A nanobody against a PadR-family regulator, substitution by substitution

The surface this nanobody covers is a mixed patch on a PadR-family transcriptional regulator from Bacillota. It takes in an acidic helix face, the end of another helix with the loop that follows it, and a short stretch of strand.

The target sequence: MKSNPLTESTFYILLALASEPLHGYGIIKKVELLSENTIILAAGTLYGALENLKKSHLVDQMLIQDNSRRKVYQITDTGLEVLSHDYLRMKKLCLIAESILKKGEK

The starting nanobody: QVQLVESGGGLVQAGGSLRLSCAASGRTSSLRAMGWFRQAPGKEREIVGAISGNGDTTYYADSVRGRVTISRDYAQNTVYLQMNSLKPEDTAVYYCAAGLGLLVNTIVNPNYVRYWGQGTQVTVSS

The predicted pose of the binder on its target:
């Protein structure tokens, strides 16, 4: 699996969908919650990102009937792998940086 | 590409105990919410219990609450269902399941189950 970093918004979109399948508005609200309101996605931006994620096979759509004809999105197996890999990459970077950035602290 | 293999089913006397195992394989299997369903003859498949991908959250159906415990072993990538105080109405085929995502809400609804095992028979004699 290629280990390119995710953009911050892509990371949060995948993290939201790893917690549950969501329609578009649900993704916006979940990303706001997870990011403590630092990432606020406009609908057009979200749906553009979702189309790119579908093309990359990181998300797909589910046929679930609720009270509307809204598209419901889910994370794929590849999407979970990419999300997990990026999490581990960031965890490693934090550990490496700690030895330098905390220099001189007691 | 997740595969689930159940074991531990069999015949047991009422009041007895049984431990079901589900060996999972595939890269994302250790990340996913996992659970157990059962289906008795002539009945719909029903959730028995579920556990989140990280193991912090569990769910149990009311019909089994207090009598079952679900757990995970990440080193062996195996999910267990410990069933105690078994009753004849617990007789069913038990299925291991892996959800779409990481939280128990992605498995409690069977429509969100991504992978099913083949099932293992549990028979509780009176």
């Amino acid at each position: 699996m290629k280990s390119n970093p995710l953009t911050e918004s892509t990371f949060y979109i995948l993290l939201a969908l790893a917690s549950e399948p969501l329609h578009g508005y649900g993704i916006i609200k979940k990303v706001e919650l997870l990011s403590e309101n630092t990432i606020i996605l406009a609908a057009g931006t979200l749906y553009g990102a979702l189309e790119n994620l579908k093309k990359s096979h990181l998300v797909d759509q589910m046929l679930i009937q609720d009270n509307s004809r809204r598209k419901v999105y889910q994370i794929t197996d590849t999407g979970l792998e990419v999300l997990s890999h990026d999490y581990l990459r960031m965890k490693k970077l934090c550990l490496i940086a700690e030895s330098i950035l905390k220099k001189g602290e007691k | 590409q997740v595969q689930l293999v159940e074991s531990g089913g069999g015949l047991v006397q009422a009041g007895g105990s049984l431990r079901l195992s589900c060996a999972a394989s595939g890269r994302t299997s250790s990340l996913r919410a996992m659970g157990w369903f059962r289906q008795a003859p002539g009945k719909e498949r029903e959730i028995v219990g579920a556990i989140s991908g990280n193991g912090d959250t569990t769910y149990y159906a009311d019909s089994v609450r207090g009598r079952v415990t679900i757990s995970r072993d990440y080193a062996q990538n195996t999910v267990y269902l410990q069933m105690n105080s078994l009753k004849p109405e617990d007789t069913a085929v038990y299925y291991c399941a892996a959800g779409l995502g990481l939280l128990v809400n992605t498995i409690v609804n069977p429509n969100y189950v991504r992978y099913w095992g083949q099932g293992t028979q549990v028979t509780v004699s009176s």

Residues are numbered sequentially along each chain, not by an antibody scheme. Every structure here is computed, and every binding outcome is a prediction rather than a measurement.

The nanobody begins with CDR1 against the target helix bearing Asp77, Leu80 and Glu81, and CDR3 reaching from that helix to target residues Ala18 through Pro21. Each candidate is built on, and compared with, the best design so far, called the template. Substitutions are always in the nanobody.

1. With aspartate in place of Arg32, the nanobody is predicted to bind far less strongly than the template. In CDR1, Arg32 forms a salt bridge with the target's Asp77 and rests against its Leu80. The candidate has no reliable pose, but the likely trouble is that a short, negative side chain now faces another negative charge. The template stays.

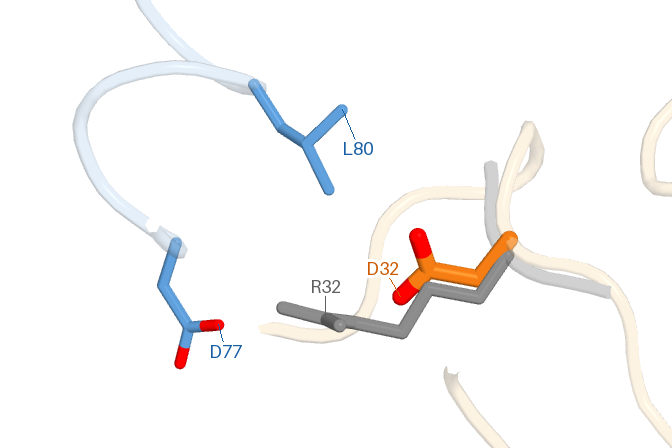
Aspartate in place of Arg32, laid onto the earlier pose near target Asp77 and Leu80, with the old side chain gray, the new one orange and target residues blue. Throughout, dashed lines are the polar contacts of just the one model drawn; the description keeps to bonds found in a majority of the models.

2. A candidate with methionine in place of Arg27, isoleucine in place of Arg32 and asparagine in place of Leu100 loses on predicted affinity. The arginines pair with the target's Glu81 and Asp77, respectively, while Leu100 in CDR3 lies against target Pro21 and Gln74. Neutral replacements cannot form salt bridges, and asparagine offers less greasy surface. With no dependable pose and several changes at once, the blame cannot be divided. None is kept.

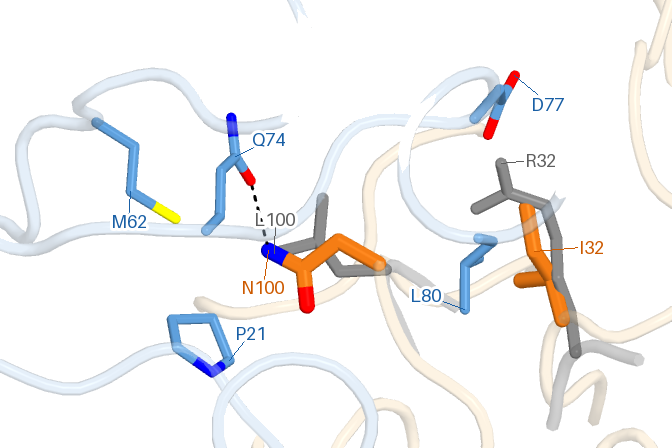
Asparagine in place of Leu100 and isoleucine in place of Arg32, with target Pro21, Met62, Gln74, Asp77 and Leu80.

3. Next come lysine in place of Leu102 and proline in place of Asn111, and modelled binding drops sharply. Leu102 makes a backbone hydrogen bond to the target's Ala18 and nestles against Ala18 and Leu80, whereas Asn111 only grazes target Met62. The candidate's placement is uncertain. A charge may be unwelcome in that nonpolar spot, or proline may distort CDR3. Both are discarded.

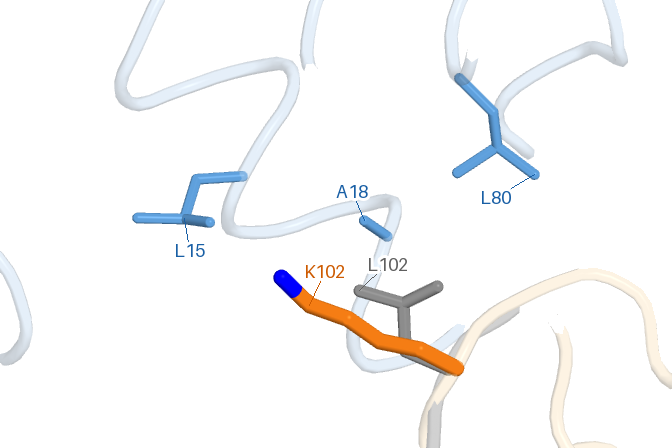
Lysine in place of Leu102, laid onto the earlier pose near target Leu15, Ala18 and Leu80.

4. For valine in place of Thr106 and phenylalanine in place of Tyr115, the predicted binding verdict is unfavorable. Each substitution removes a hydroxyl while roughly preserving shape. Thr106 sits against the target's Ser19 and Glu20, and Tyr115 hydrogen-bonds to its Asp77. Phenylalanine cannot supply that side-chain bond, which is a plausible cause, though no trustworthy pose confirms it. The template is unchanged.

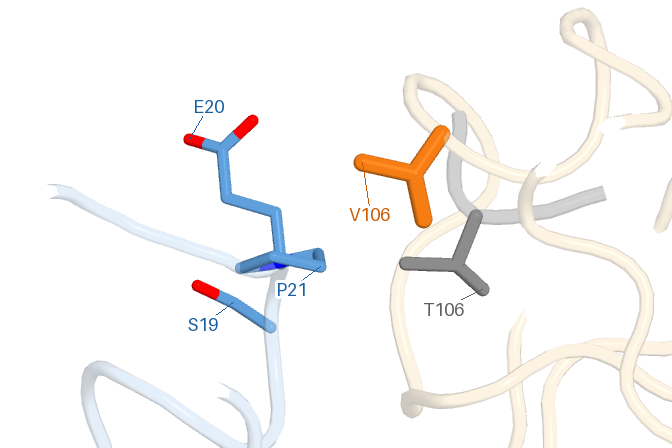
Valine in place of Thr106, with target Ser19, Glu20 and Pro21.

5. With lysine in place of Arg27 and phenylalanine in place of both Arg32 and Leu103, the candidate is expected to bind less strongly. Lysine preserves the charge facing the target's Glu81, but an aromatic ring cannot replace the salt bridge to its Asp77. Leu103, which leans on target Ser19, also gives way to something bulkier. The new contacts cannot be read with confidence, and the set is dropped.

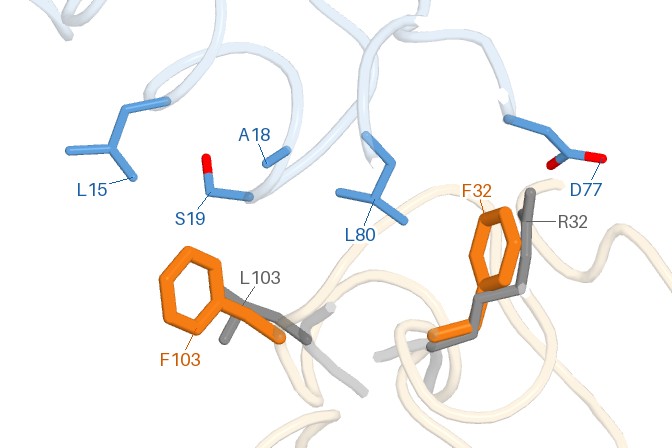
Phenylalanine in place of Arg32 and Leu103, with target Leu15, Ala18, Ser19, Asp77 and Leu80.

6. Phenylalanine in place of Leu102, paired with serine in place of Thr106, loses heavily on predicted affinity. The ring may be too large where the nanobody's backbone approaches target Ala18, and serine lacks the methyl group that threonine can offer near target Ser19 and Glu20. Either explanation is tentative, since the candidate finds no convincing pose. Neither substitution goes forward.

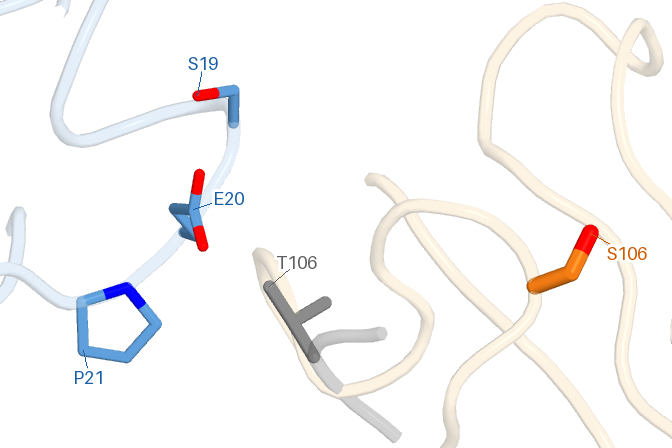
Serine in place of Thr106, laid onto the earlier pose near target Ser19, Glu20 and Pro21.

7. With isoleucine in place of Leu103, modelled binding holds about steady. The new side chain touches the target's Ser19 much as its isomer does. Elsewhere, the nanobody's Thr28 loses contact with target Glu81 and its Leu100 with target Gln74, at little apparent cost. A tie leaves the template in place.

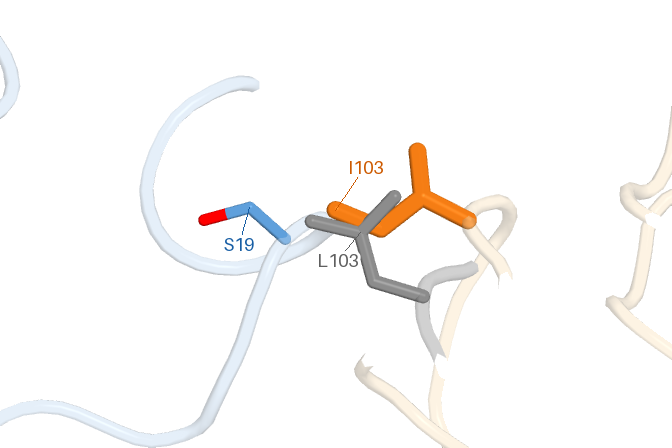
Isoleucine in place of Leu103, beside target Ser19.

8. For glutamate in place of Arg27, methionine in place of Leu31 and alanine in place of Asn111, the predicted verdict is favorable. Position 27 gives up its salt bridge with the target's Glu81 and now brings a like charge close to it, but gains a hydrogen bond to target His85. Flexible Met31 settles against target Leu80 and Ser84, which leucine hardly reaches. Position 111 still only brushes target Met62. The new bond and fuller packing may outweigh the repulsion, although no single substitution can take the credit. All three enter the template.

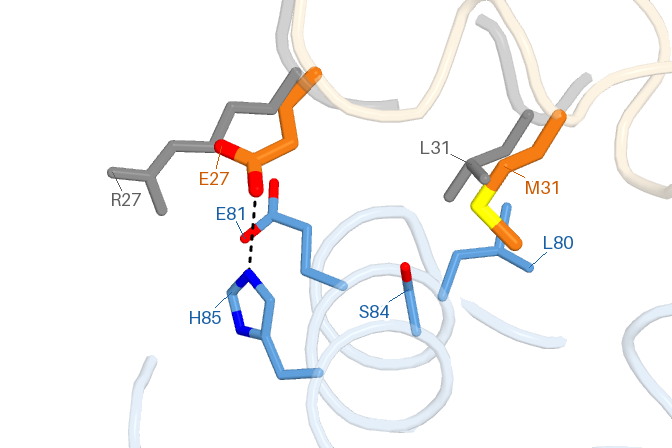
Glutamate in place of Arg27 and methionine in place of Leu31, with target Leu80, Glu81, Ser84 and His85.

9. Isoleucine in place of Leu103, now on the updated template, is predicted to bind less strongly. Ile103 touches the target's Glu20 as well as Ser19, but the nanobody's Asn105 loses its hydrogen bond to Glu20, and its Thr28 parts from target Glu81. The added contact apparently does not repay those losses. The same substitution ties in candidate 7, so its effect seems to depend on the surrounding design. It is not kept.

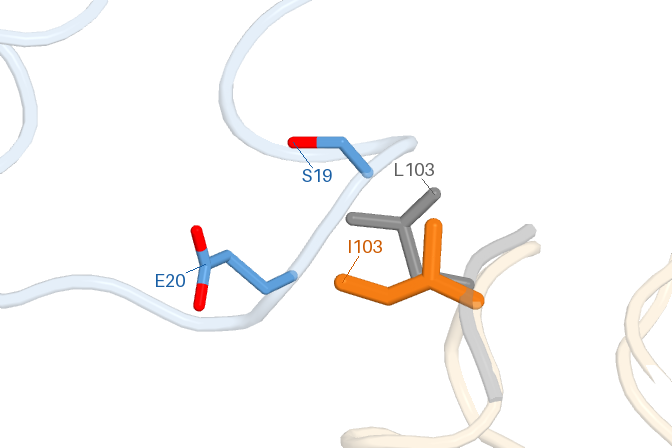
Isoleucine in place of Leu103, with target Ser19 and Glu20.

10. Combining alanine in place of Leu100 with isoleucine in place of Leu103 loses on computed affinity. The pose shifts: position 100 leaves the target's Gln74 for Thr76 and Asp77, making a backbone hydrogen bond to the latter, while Ile103 has no consistent partner. The nanobody's Met31 and Val104 find new contacts, but its Glu27 and Thr28 come away from target Glu81. Leucine's bulk may help hold the original arrangement, though Ile103 is already a predicted liability alone. The template stands.

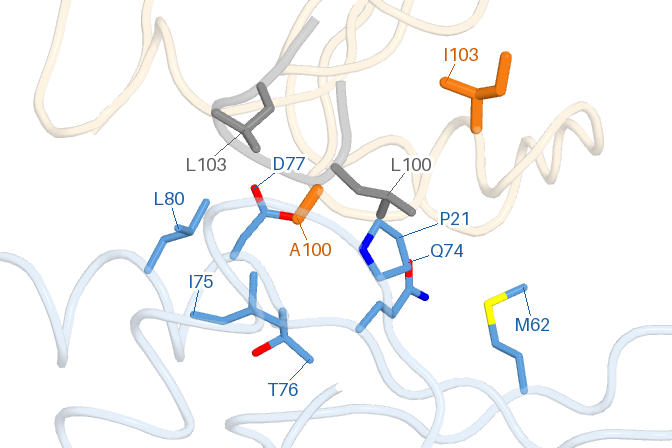
Alanine in place of Leu100 and isoleucine in place of Leu103, with target Pro21, Met62, Gln74 through Asp77, and Leu80.

11. With isoleucine in place of Leu102 and histidine in place of Leu103, modelled binding rises. Position 102 keeps its backbone hydrogen bond and packing with the target's Ala18, and both new residues form backbone hydrogen bonds with target Ser19. The nanobody's Tyr112 also trades target Ile64 for Met62. Since the added bonds belong to the main chain, the pair probably helps by letting CDR3 sit better against the helix end. Both substitutions join the template.

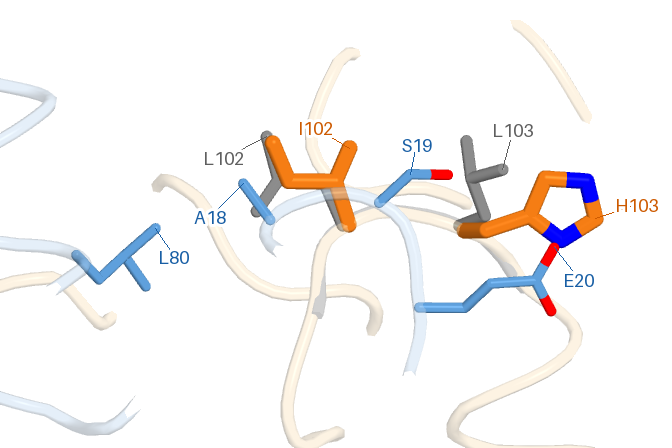
Isoleucine in place of Leu102 and histidine in place of Leu103, with target Ala18, Ser19, Glu20 and Leu80.

12. For proline in place of Thr28 and valine in place of Tyr112, the predicted verdict is strongly unfavorable. Thr28 rests on the target's Leu80 and Glu81, and the Tyr112 ring covers target Pro21 and Met62. Proline could bend CDR1, and valine is probably too short to cover the same nonpolar surface. No reliable pose emerges to separate these ideas, and both are dropped.

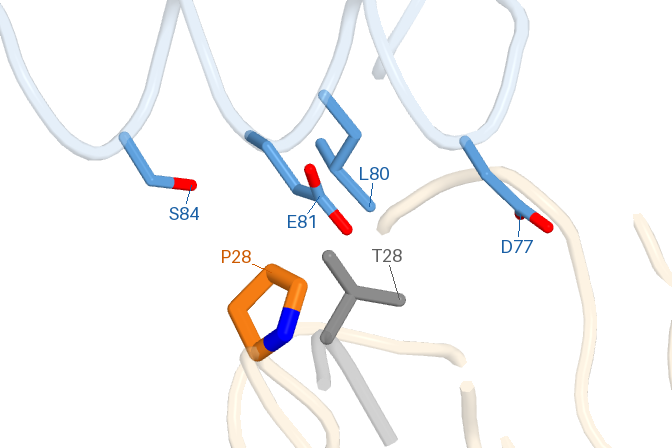
Proline in place of Thr28, with target Asp77, Leu80, Glu81 and Ser84.

13. With lysine in place of Asn105, leucine in place of Thr106 and histidine in place of Tyr115, the candidate is expected to bind far less strongly. Lys105 turns a hydrogen bond with the target's Glu20 into a salt bridge, and Leu106 spreads from Glu20 onto target Ser19 and Pro21. But His115 scarcely reaches target Asp77, to which tyrosine hydrogen-bonds. The nanobody's Ile102 and His103 also lose their backbone bonds to Ser19, and its Leu100 leaves target Met62. These losses seem to outweigh the gains, and the template stays.

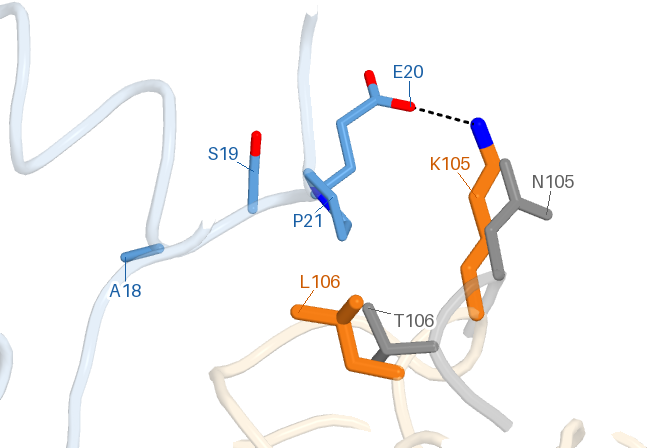
Leucine in place of Thr106 and lysine in place of Asn105, with target Ala18, Ser19, Glu20 and Pro21.

14. Leucine in place of Arg114 loses by a wide margin on predicted affinity. This CDR3 arginine forms a salt bridge with the target's Asp77, which leucine has neither the charge nor the hydrogen-bond donors to replace. The candidate cannot be placed with confidence, but as a lone substitution it suggests that Asp77 needs Arg114 even with Arg32 present. The arginine remains.

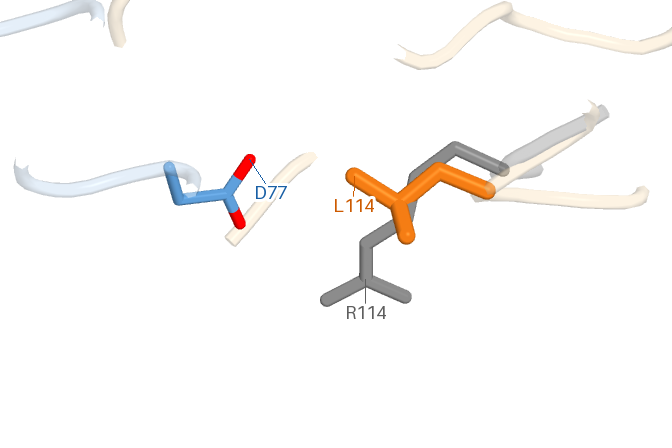
Leucine in place of Arg114, near target Asp77.

15. With tryptophan in place of Thr28, modelled binding drops. Threonine fits against the target's Leu80 and Glu81, whereas the large ring only skims its Asp77 in a shifted pose. The nanobody's Ser29 picks up Asp77 and Leu80, and its Leu100 gains target Pro21. However, its Glu27 leaves Glu81 and its Ile102 loses the backbone bond to target Ser19. Tryptophan appears too big for threonine's seat and is not adopted.

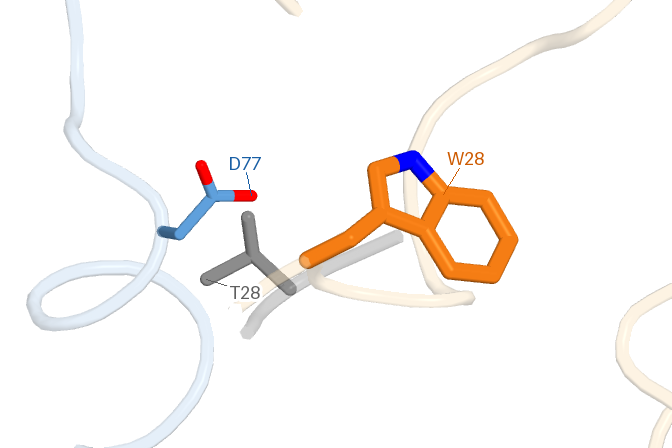
Tryptophan in place of Thr28 near target Asp77, with the old binder laid onto the new pose.

16. For tyrosine in place of Gly101, the predicted verdict is strongly unfavorable. Glycine hardly meets the target's Ala18 and Ser19, while tyrosine lies across target Ser19, Glu20, Pro21, Gln74 and Ile75 and hydrogen-bonds to Gln74. Yet the nanobody's Leu100 moves from target Met62 and Gln74 to Ile75 and Asp77, and its Ile102 loses the backbone bond to Ser19. The ring probably wins its contacts by displacing its neighbors. Glycine stays.

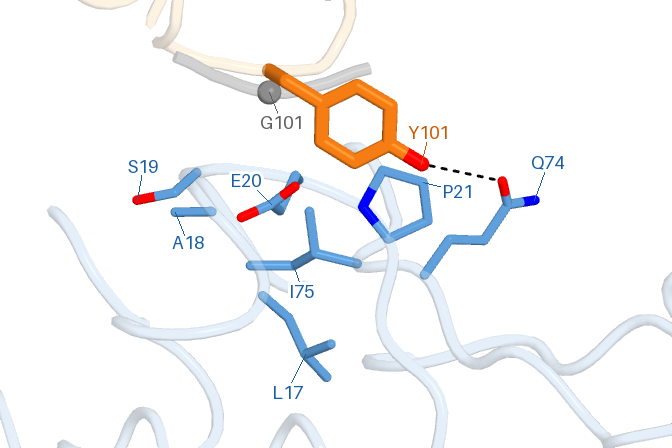
Tyrosine in place of Gly101, with target Leu17 through Pro21, Gln74 and Ile75.

17. With alanine in place of Ile102, the nanobody is predicted to bind more strongly. The backbone hydrogen bonds to the target's Ala18 and Ser19 survive, and only the side-chain packing against Ala18 disappears. The contacts alone do not explain the gain. A small residue may let the backbone settle with less strain, which would also fit the results with lysine and phenylalanine here, though those come with other substitutions. Ala102 enters the template.

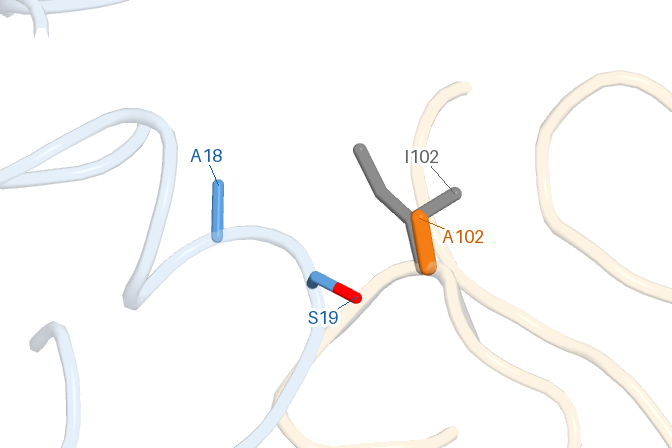
Alanine in place of Ile102, with target Ala18 and Ser19.

18. Arginine in place of Glu27 and asparagine in place of Ala111, both starting residues, roughly tie on computed affinity. Arg27 regains the salt bridge with the target's Glu81 but gives up the hydrogen bond to its His85, and position 111 stays marginal beside target Met62. The nanobody's Met31 gains target Leu80 as its Arg32 loses it, and its Leu100 gains target Pro21. The exchanges seem to balance. This hints that Met31 matters in candidate 8, without isolating it. The template is retained.

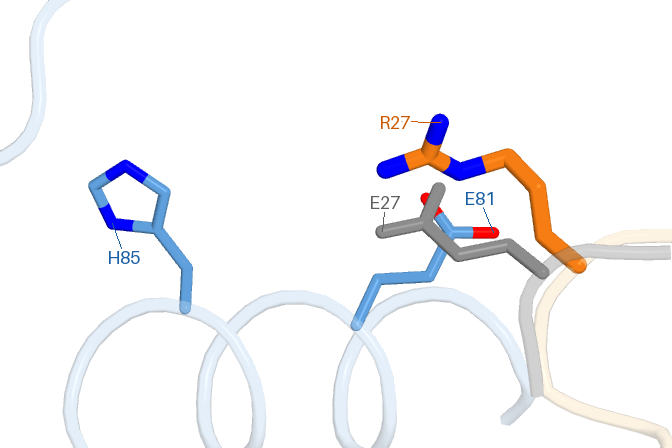
Arginine in place of Glu27, with target Glu81 and His85.

19. With lysine in place of Glu27, glycine in place of Arg32 and leucine in place of Tyr115, modelled binding falls steeply. Lysine could pair with the target's Glu81, and a positive residue there is tolerated in candidate 18. The likelier damage is at target Asp77, which loses both the Arg32 salt bridge and the Tyr115 hydrogen bond. This remains an inference, as the pose is unresolved. None of these is kept.

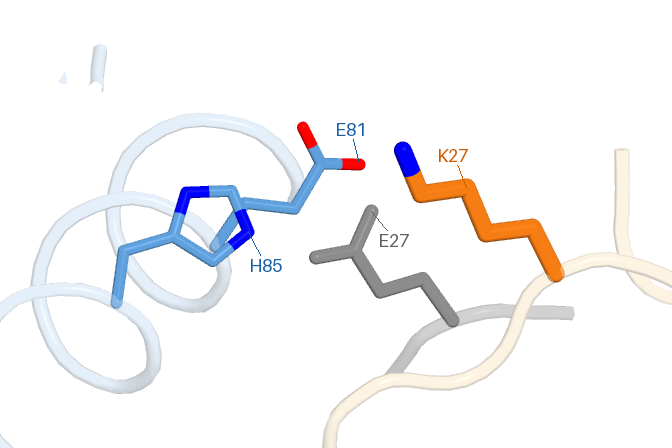
Lysine in place of Glu27, laid onto the earlier pose near target Glu81 and His85.

The best design is candidate 17, which carries Glu27, Met31, Ala102, His103 and Ala111. Its interface is modelled with confidence, and it is predicted to bind far more strongly than the starting nanobody.

Its sequence: QVQLVESGGGLVQAGGSLRLSCAASGETSSMRAMGWFRQAPGKEREIVGAISGNGDTTYYADSVRGRVTISRDYAQNTVYLQMNSLKPEDTAVYYCAAGLGAHVNTIVNPAYVRYWGQGTQVTVSS

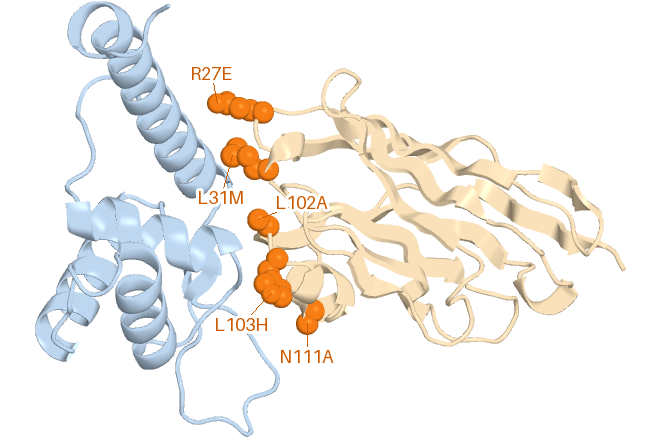
The final complex, with the target pale blue, the nanobody pale orange and the side chains that differ from the start as orange spheres.

Above all, the predictions favor a binder that surrounds the target's Asp77 with positive charges and hydrogen-bond donors, here Arg32, Arg114 and Tyr115. Every candidate that replaces one of them fares worse, although only the arginines are tested alone. At the target's Ala18 and Ser19, the predictions favor backbone pairing, with glycine at nanobody position 101, a small residue at 102 and histidine alongside at 103.

Around those anchors, the favored design offers nonpolar side chains, Leu100 and Tyr112, to the patch formed by target Pro21, Met62 and Gln74, and modest polar ones, Asn105 and Thr106, to target Glu20. On the acidic helix, compact Thr28 fits against target Leu80 and Glu81, and flexible Met31 reaches target Ser84. Nanobody position 27 appears to accept either glutamate or arginine, and 111 contributes little contact. What the predictions discourage is an acidic or nonpolar replacement for a partner of Asp77, and large rings at positions 28 or 101, where the contacts gained come at the expense of backbone bonding to the target's Ser19.